Engineer: A methionine on a helix of our target, a profilin from an unclassified Caudoviricetes virus, sits between a phenylalanine-bearing sheet and a pair of asparagines. We have an 89-residue minibinder for that surface.

Target sequence: MKTLDKIAQLTDAQLTYGLLKYLGYDIFDCGDHDETSPHCWPGNREATEMASTKGIVTIGLMGEIHFENKGVSQPIHYADVVGMNLNRIVVNDGVCAVRIDGHGQYVVSTYMGMDPEATCYVHGSDLYKALCYGFIMYHCNGTLDVPDILVK

Starting binder: VKNLKLKEENTTVQATFEDEEEGVTRVLFVGLDFETGEPNFDNIMVLEYPIEDGDPSEYAELVDPISDEFMEFLEENGIFDAIREFVEQ

Here is the predicted structure of the unmutated complex.
């Protein structure tokens, strides 16, 4: 795991990971066999059994992020994760609130680190990216720990 | 409802429509099931703006909370069925 302190500079893979982490997905790093690690690989048999009953997230040996459910594995991107979880991310009063400003841009507001005294704003034309940053800022309080494979 | 427009982007469908009785245009975002592409109508976000502001709007406000009455309105006006048909293509 590596600590990242520049949330505005996360790669797409790091954004996807952060979003999945704070949404509480079961995440497994295929190259991590340290039983003390947060995302220690459980082995192929156990991972298949878990995926057959509930969706899991896998990080491959090249850093590729997949969602596996009922024998089907697909690449997953932060925009998909936002779409799957709109009702958990867009929550007025505290998580992420959304509006369009008088210039036609999305504005996402959130409380940095769940602190109502630390309101932050993310502006942009890409709603899904703005929501991803806002949700991560709400949970992370300025830093994000990611698997080493997601850092070049 | 009038002028219903549908758009699919990533794992969502956006339904834009006019509600003349309330004087608003609404943009309904519906999350899709990642594996099947089926709409999850419990997984939504709604923005609205006055009809007189035109299309596209320069501003919009979040509808919160989304009431049971609003959900019934969407069903009665065929919005859910239109979304289902759109994604099944």
């Amino acid at each position: 795991m590596k600590t990242l302190d520049k949330i505005a500079q996360l790669t797409d893979a790091q954004l996807t990971y952060g979003l999945l982490k704070y949404l509480g997905y079961d995440i497994f790093d295929c190259g991590d066999h340290d039983e003390t690690s947060p995302h220690c690989w459980p082995g192929n048999r156990e991972a298949t059994e878990m995926a057959s009953t509930k969706g899991i997230v896998t990080i491959g040996l090249m850093g590729e992020i997949h969602f596996e459910n009922k024998g089907v594995s697909q690449p997953i991107h932060y925009a998909d994760v936002v779409g799957m979880n709109l009702n958990r991310i867009v929550v007025n009063d505290g998580v992420c609130a959304v509006r369009i400003d008088g210039h036609g841009q999305y504005v996402v507001s959130t409380y940095m680190g769940m602190d109502p005294e630390a309101t932050c704003y993310v502006h942009g034309s890409d709603l899904y990216k703005a929501l991803c940053y806002g949700f991560i800022m709400y949970h992370c309080n300025g830093t994000l720990d990611v698997p080493d494979i997601l850092v070049k | 409802v009038k002028n219903l427009k549908l758009k699919e982007e990533n794992t969502t469908v956006q339904a834009t429509f006019e509600d003349e009785e309330e004087g608003v245009t609404r943009v309904l975002f519906v999350g899709l099931d990642f594996e099947t592409g089926e709409p999850n109508f419990d997984n939504i976000m709604v923005l609205e703006y006055p009809i007189e502001d035109g299309d596209p709007s320069e501003y919009a406000e979040l509808v919160d909370p989304i009431s049971d009455e609003f959900m019934e309105f969407l069903e009665e006006n065929g919005i859910f069925d239109a979304i289902r048909e759109f994604v099944e293509q």

Analyst: That methionine is the target's M84. Every structure and binding outcome here is computed, with outcomes judged from the modelled interface rather than measured.

Engineer: The first trial is N43W, in a binder loop. What happens?

Analyst: It is expected to hurt. N43 hydrogen-bonds to the backbone of target G83, M84, L86 and N87. Tryptophan only rests against M84, and binder D42 loses its backbone bond to N87. This helix end seems to suit a compact amide.

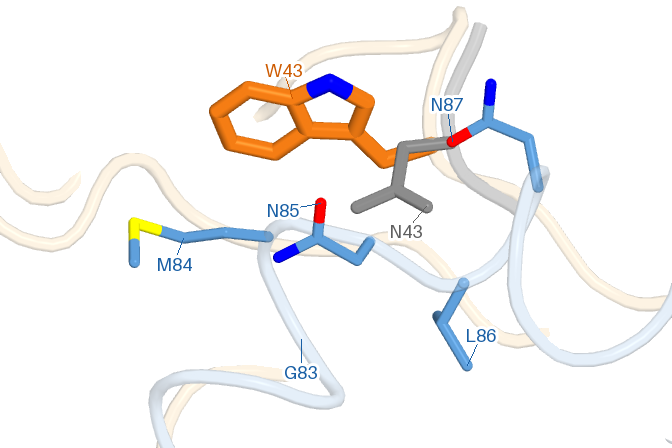
N43W beside target residues G83 to N87, with the old side chain gray, the new one orange and the target's residues blue. Here and below, any dashes link polar atoms that lie close in one sampled model; the discussion ignores those that don't recur across predictions.

Engineer: And Y59E, in another loop?

Analyst: Computed binding is about level, so the starting design remains the current lead. Tyrosine skims target I100, D101 and G102. Glutamate sits closer against the latter two, though approaching an acidic aspartate may offset any gain.

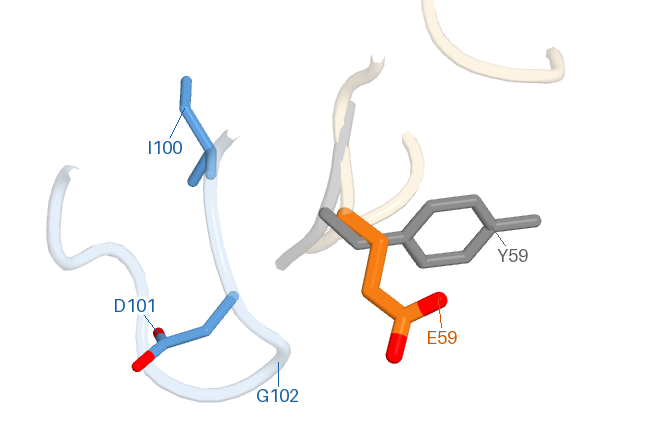
Y59E with target I100, D101 and G102.

Engineer: What about L47V, on the binder's fourth strand?

Analyst: The calculation disfavors it. Both side chains touch target V98, so the contacts explain little. Shorter valine may fill that hydrophobic space less well.

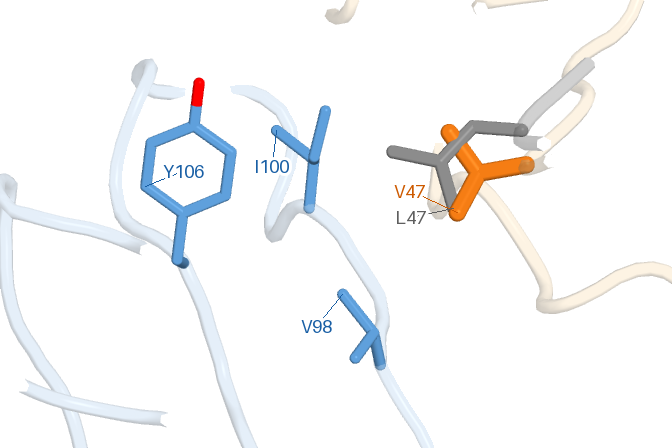
L47V with target V98, I100 and Y106.

Engineer: How does E9K+Y59A do?

Analyst: Computed binding goes down. Position 9, on the first strand, only grazes target Y128 with either charge, while alanine at 59 has no lasting target contact. Either substitution could be responsible.

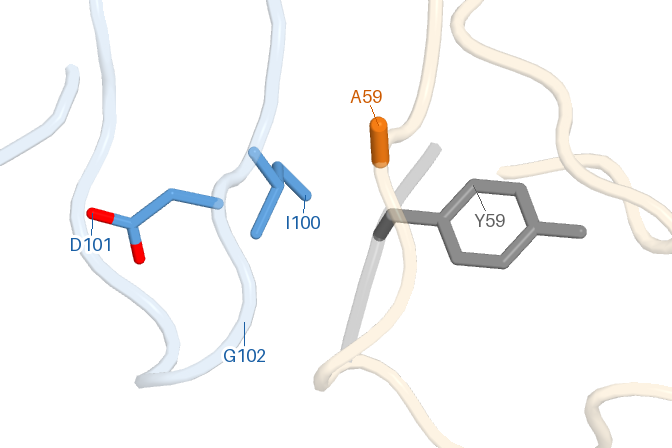
Y59A with target I100, D101 and G102.

Engineer: Next is M45L+E58D, at a strand and a loop position.

Analyst: That pair is expected to hurt. Leucine keeps methionine's contact with target V90 and adds L86, and D58 gains a backbone-to-backbone bond with target G102. Those apparent gains leave the decline unexplained.

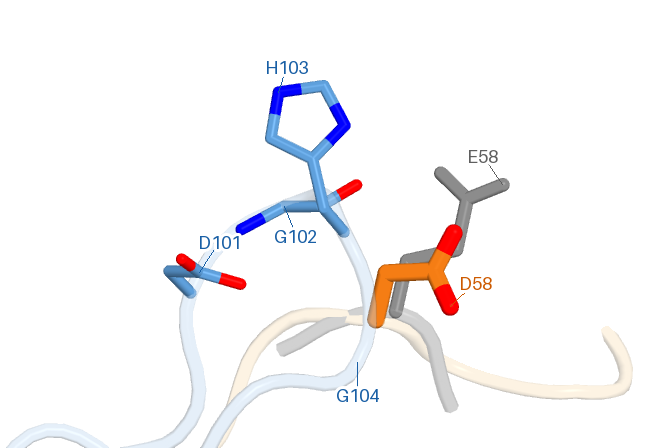
E58D with target D101, G102, H103 and G104.

Engineer: What about D42N+I44M, flanking binder N43?

Analyst: It is disfavored by the calculation. Position 42 loses its backbone bond to target N87, and strand position 44 stays marginal near target L86. A shifted loop is plausible, but the substitutions can't be separated.

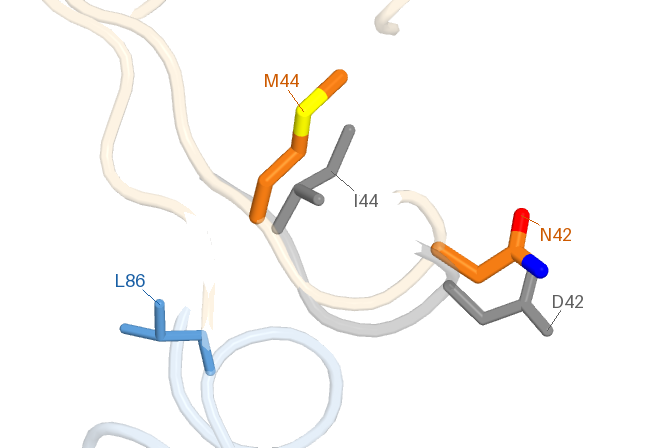
D42N+I44M with target L86.

Engineer: And N10S+F34M, both in loops?

Analyst: Computed binding goes down sharply. F34 nestles among target F67, Q74, I76, D80 and M84, whereas methionine loses F67 and I76. Position 10 trades contact with target A79 for a hydrogen bond to D80, while binder T11 loses its own bond there. Losing the broad aromatic ring probably matters, though this trial doesn't isolate it.

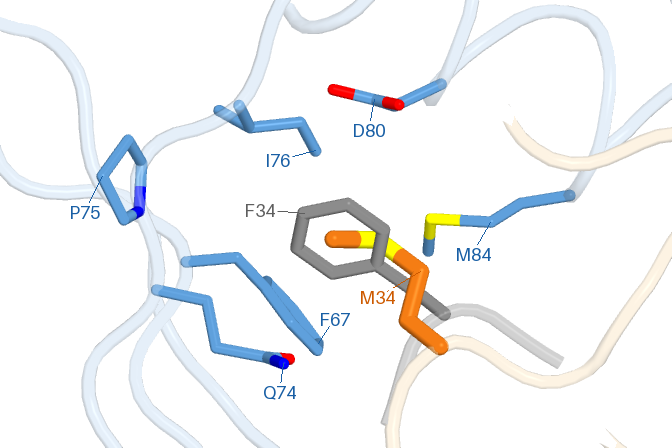
F34M with target F67, Q74, P75, I76, D80 and M84.

Engineer: How does G31E fare, on the third strand?

Analyst: It is expected to hurt badly. Glycine lies just off target G83 and L86, and there may be no room for a long, charged side chain. The new complex can't be placed reliably, so that explanation is tentative.

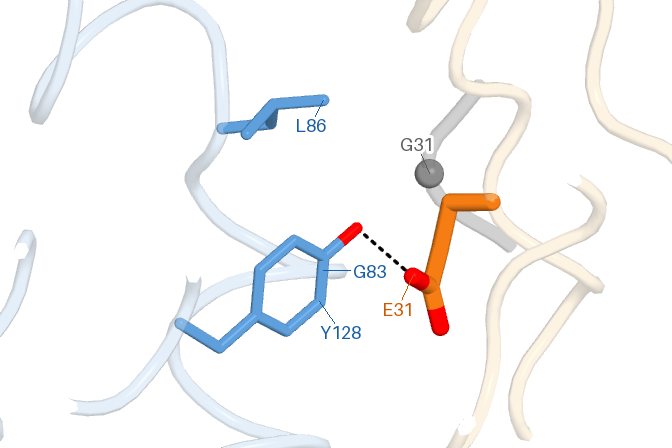
G31E with target G83, L86 and Y128.

Engineer: What does Y59N do?

Analyst: Computed binding goes down. Asparagine gives up tyrosine's light touch on target I100 to G102. Since glutamate is tolerated, reach may matter more than aromaticity.

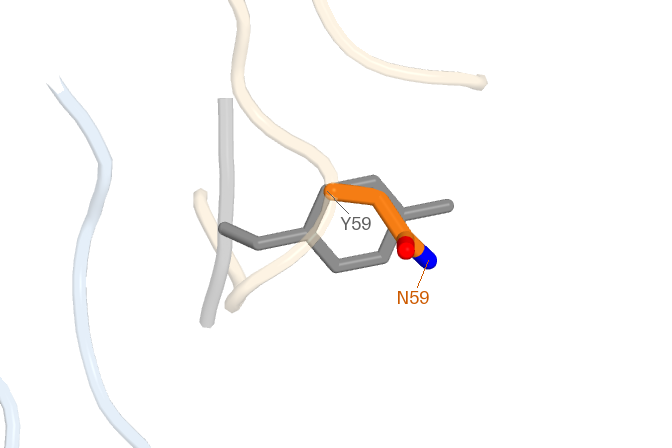
Y59N, with the old binder laid onto the new pose and no target residue close enough to draw.

Engineer: And L32F+D42F, with both loop residues becoming aromatic?

Analyst: The calculation strongly disfavors it. Position 32 still just brushes target G83 and M84, and position 42 keeps its backbone bond to N87. Binder T11 loses its bond to target D80, so the added bulk may disturb the fit indirectly.

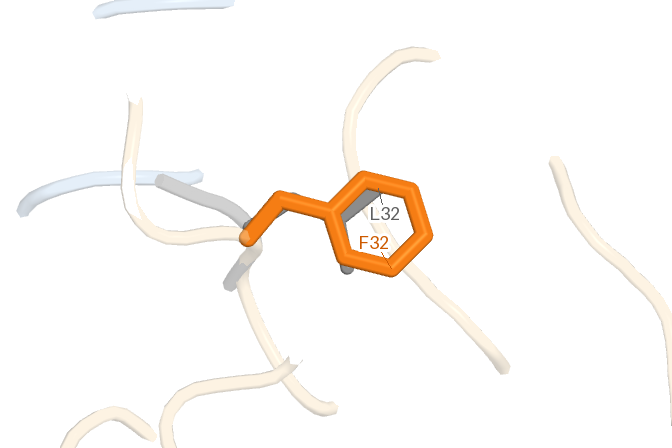
L32F, with no target residue close enough to draw.

Engineer: Next comes L62Q, on the fifth strand.

Analyst: This is expected to help, and it becomes the current lead. Leucine leans on target V90, whereas glutamine hydrogen-bonds to the backbone of target V98, apparently a useful polar partner on that strand. Binder T11 also gains contact with target M84, though T12 loses its G83 contact and its bond to Y128.

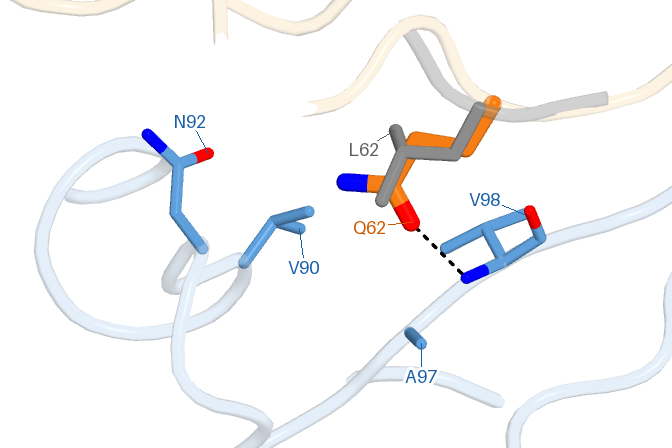
L62Q with target V90, N92, A97 and V98.

Engineer: With Q62 in place, what about E35M+Y59R?

Analyst: Computed binding goes up, and both substitutions join the current lead. Loop residue E35 touches target F67 and N69, while methionine lies across F67, V72 and Q74. A flexible nonpolar chain plausibly suits that largely hydrophobic patch better than a charge. R59 only skirts target I100 to G102, although acidic D101 could attract it. The credit can't be divided.

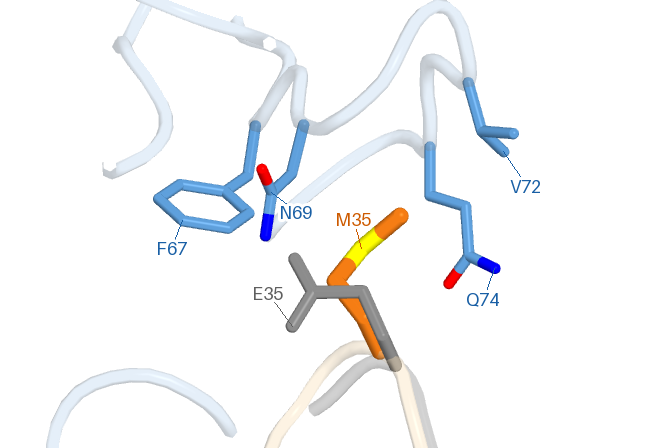
E35M with target F67, N69, V72 and Q74.

Engineer: How does L32Y do on that design?

Analyst: It is expected to hurt considerably. Tyrosine, like leucine, hardly reaches target G83 and M84, yet binder T11 loses its bonds to target D80, and backbone pairing shifts around target G102 and G104. T11 also lets go in the trial containing L32F, suggesting that a ring at 32 displaces the binder.

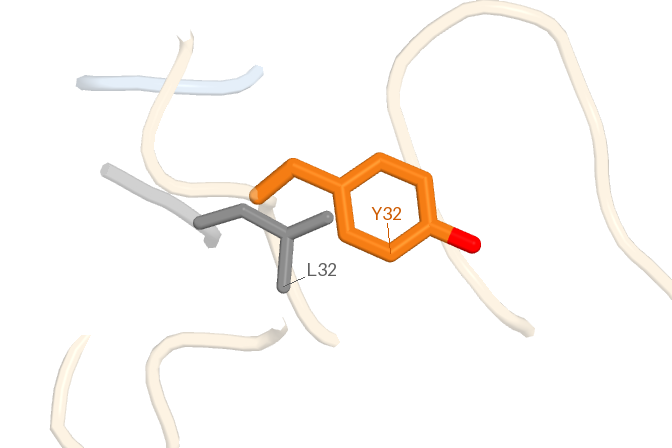
L32Y, with no target residue close enough to draw.

Engineer: And E58Q?

Analyst: Computed binding holds roughly steady, and the current lead keeps E58. The backbone-to-backbone bond moves from target G104 to G102. Because that pairing uses the main chain, the charge may matter little.

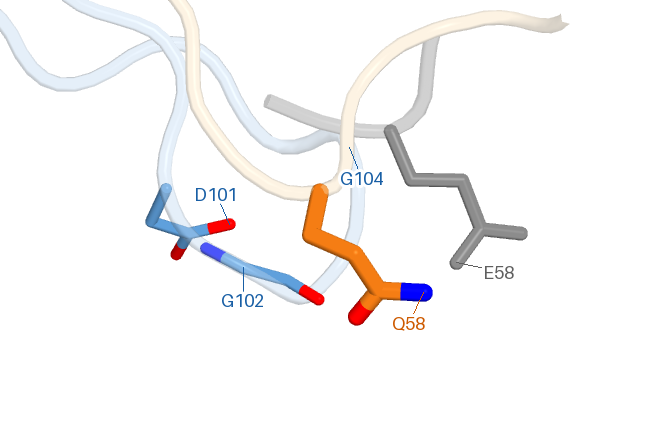
E58Q with target D101, G102 and G104.

Engineer: What about E9N+A60R, both on strands?

Analyst: The pair is heavily disfavored by the calculation. A60 fits against target I100 and pairs with its backbone. Arginine loses both interactions and merely grazes target V98, while binder L47 also loses I100. Position 9 loosens from target Y128. A bulky residue prying the strands apart is a plausible cause, but E9N may contribute.

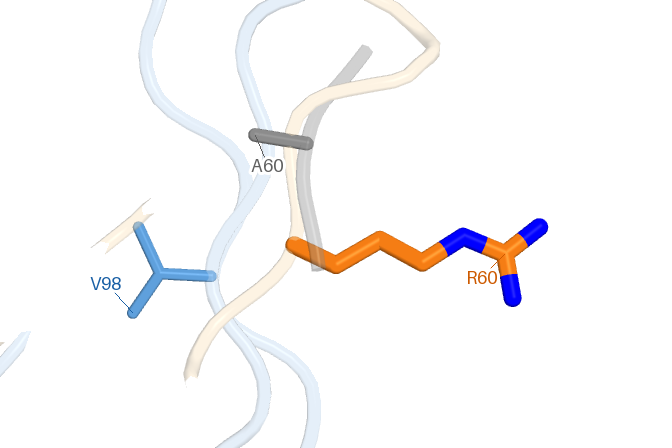
A60R with target V98, the old binder laid onto the new pose.

Engineer: And M35E+R59L?

Analyst: Computed binding goes down. Glutamate returns to target F67 and N69, giving up V72 and Q74. L59 touches target D101, and binder E58 loses its backbone bond to G104. This fits a preference for methionine at 35, but position 59 again changes alongside it.

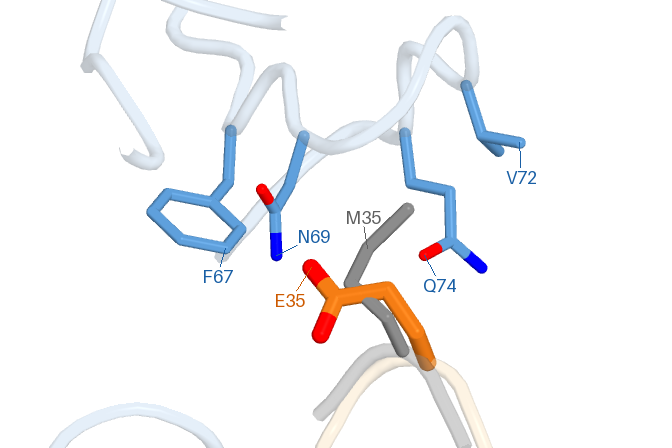
M35E with target F67, N69, V72 and Q74.

Engineer: Which design comes out best overall?

Analyst: The one carrying E35M+Y59R+L62Q. It is predicted to bind better than the start, with a confidently modelled interface.

Final binder: VKNLKLKEENTTVQATFEDEEEGVTRVLFVGLDFMTGEPNFDNIMVLEYPIEDGDPSERAEQVDPISDEFMEFLEENGIFDAIREFVEQ

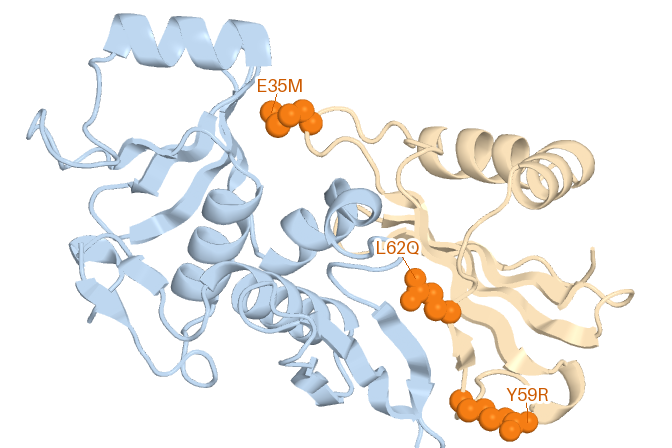
The whole final complex, with the target pale blue, the binder pale orange and the side chains that differ from the start as orange spheres.

Engineer: So what does this target want from a binder?

Analyst: The predictions favor nonpolar cover combined with hydrogen bonds to the target's backbone. Binder F34 and M35 supply a ring and a flexible chain for the patch around target F67, V72, I76 and M84. Binder M45 and L47 cover target V90, V98 and I100, with leucine preferred over valine at 47.

For polar contacts, they favor asparagine at binder 43 against the backbone of target M84, L86 and N87, and glutamine at 62 against that of V98. The best design also keeps T11 bonded to target D80 and a small A60 paired with target I100. Binder 58 accepts glutamate or glutamine, and 59 seems to prefer a long side chain.

The predictions argue against glutamate at binder 31, rings at 32, tryptophan at 43 and asparagine at 59. Replacing F34, enlarging A60 or changing D42 also looks risky, though that evidence comes only from paired substitutions.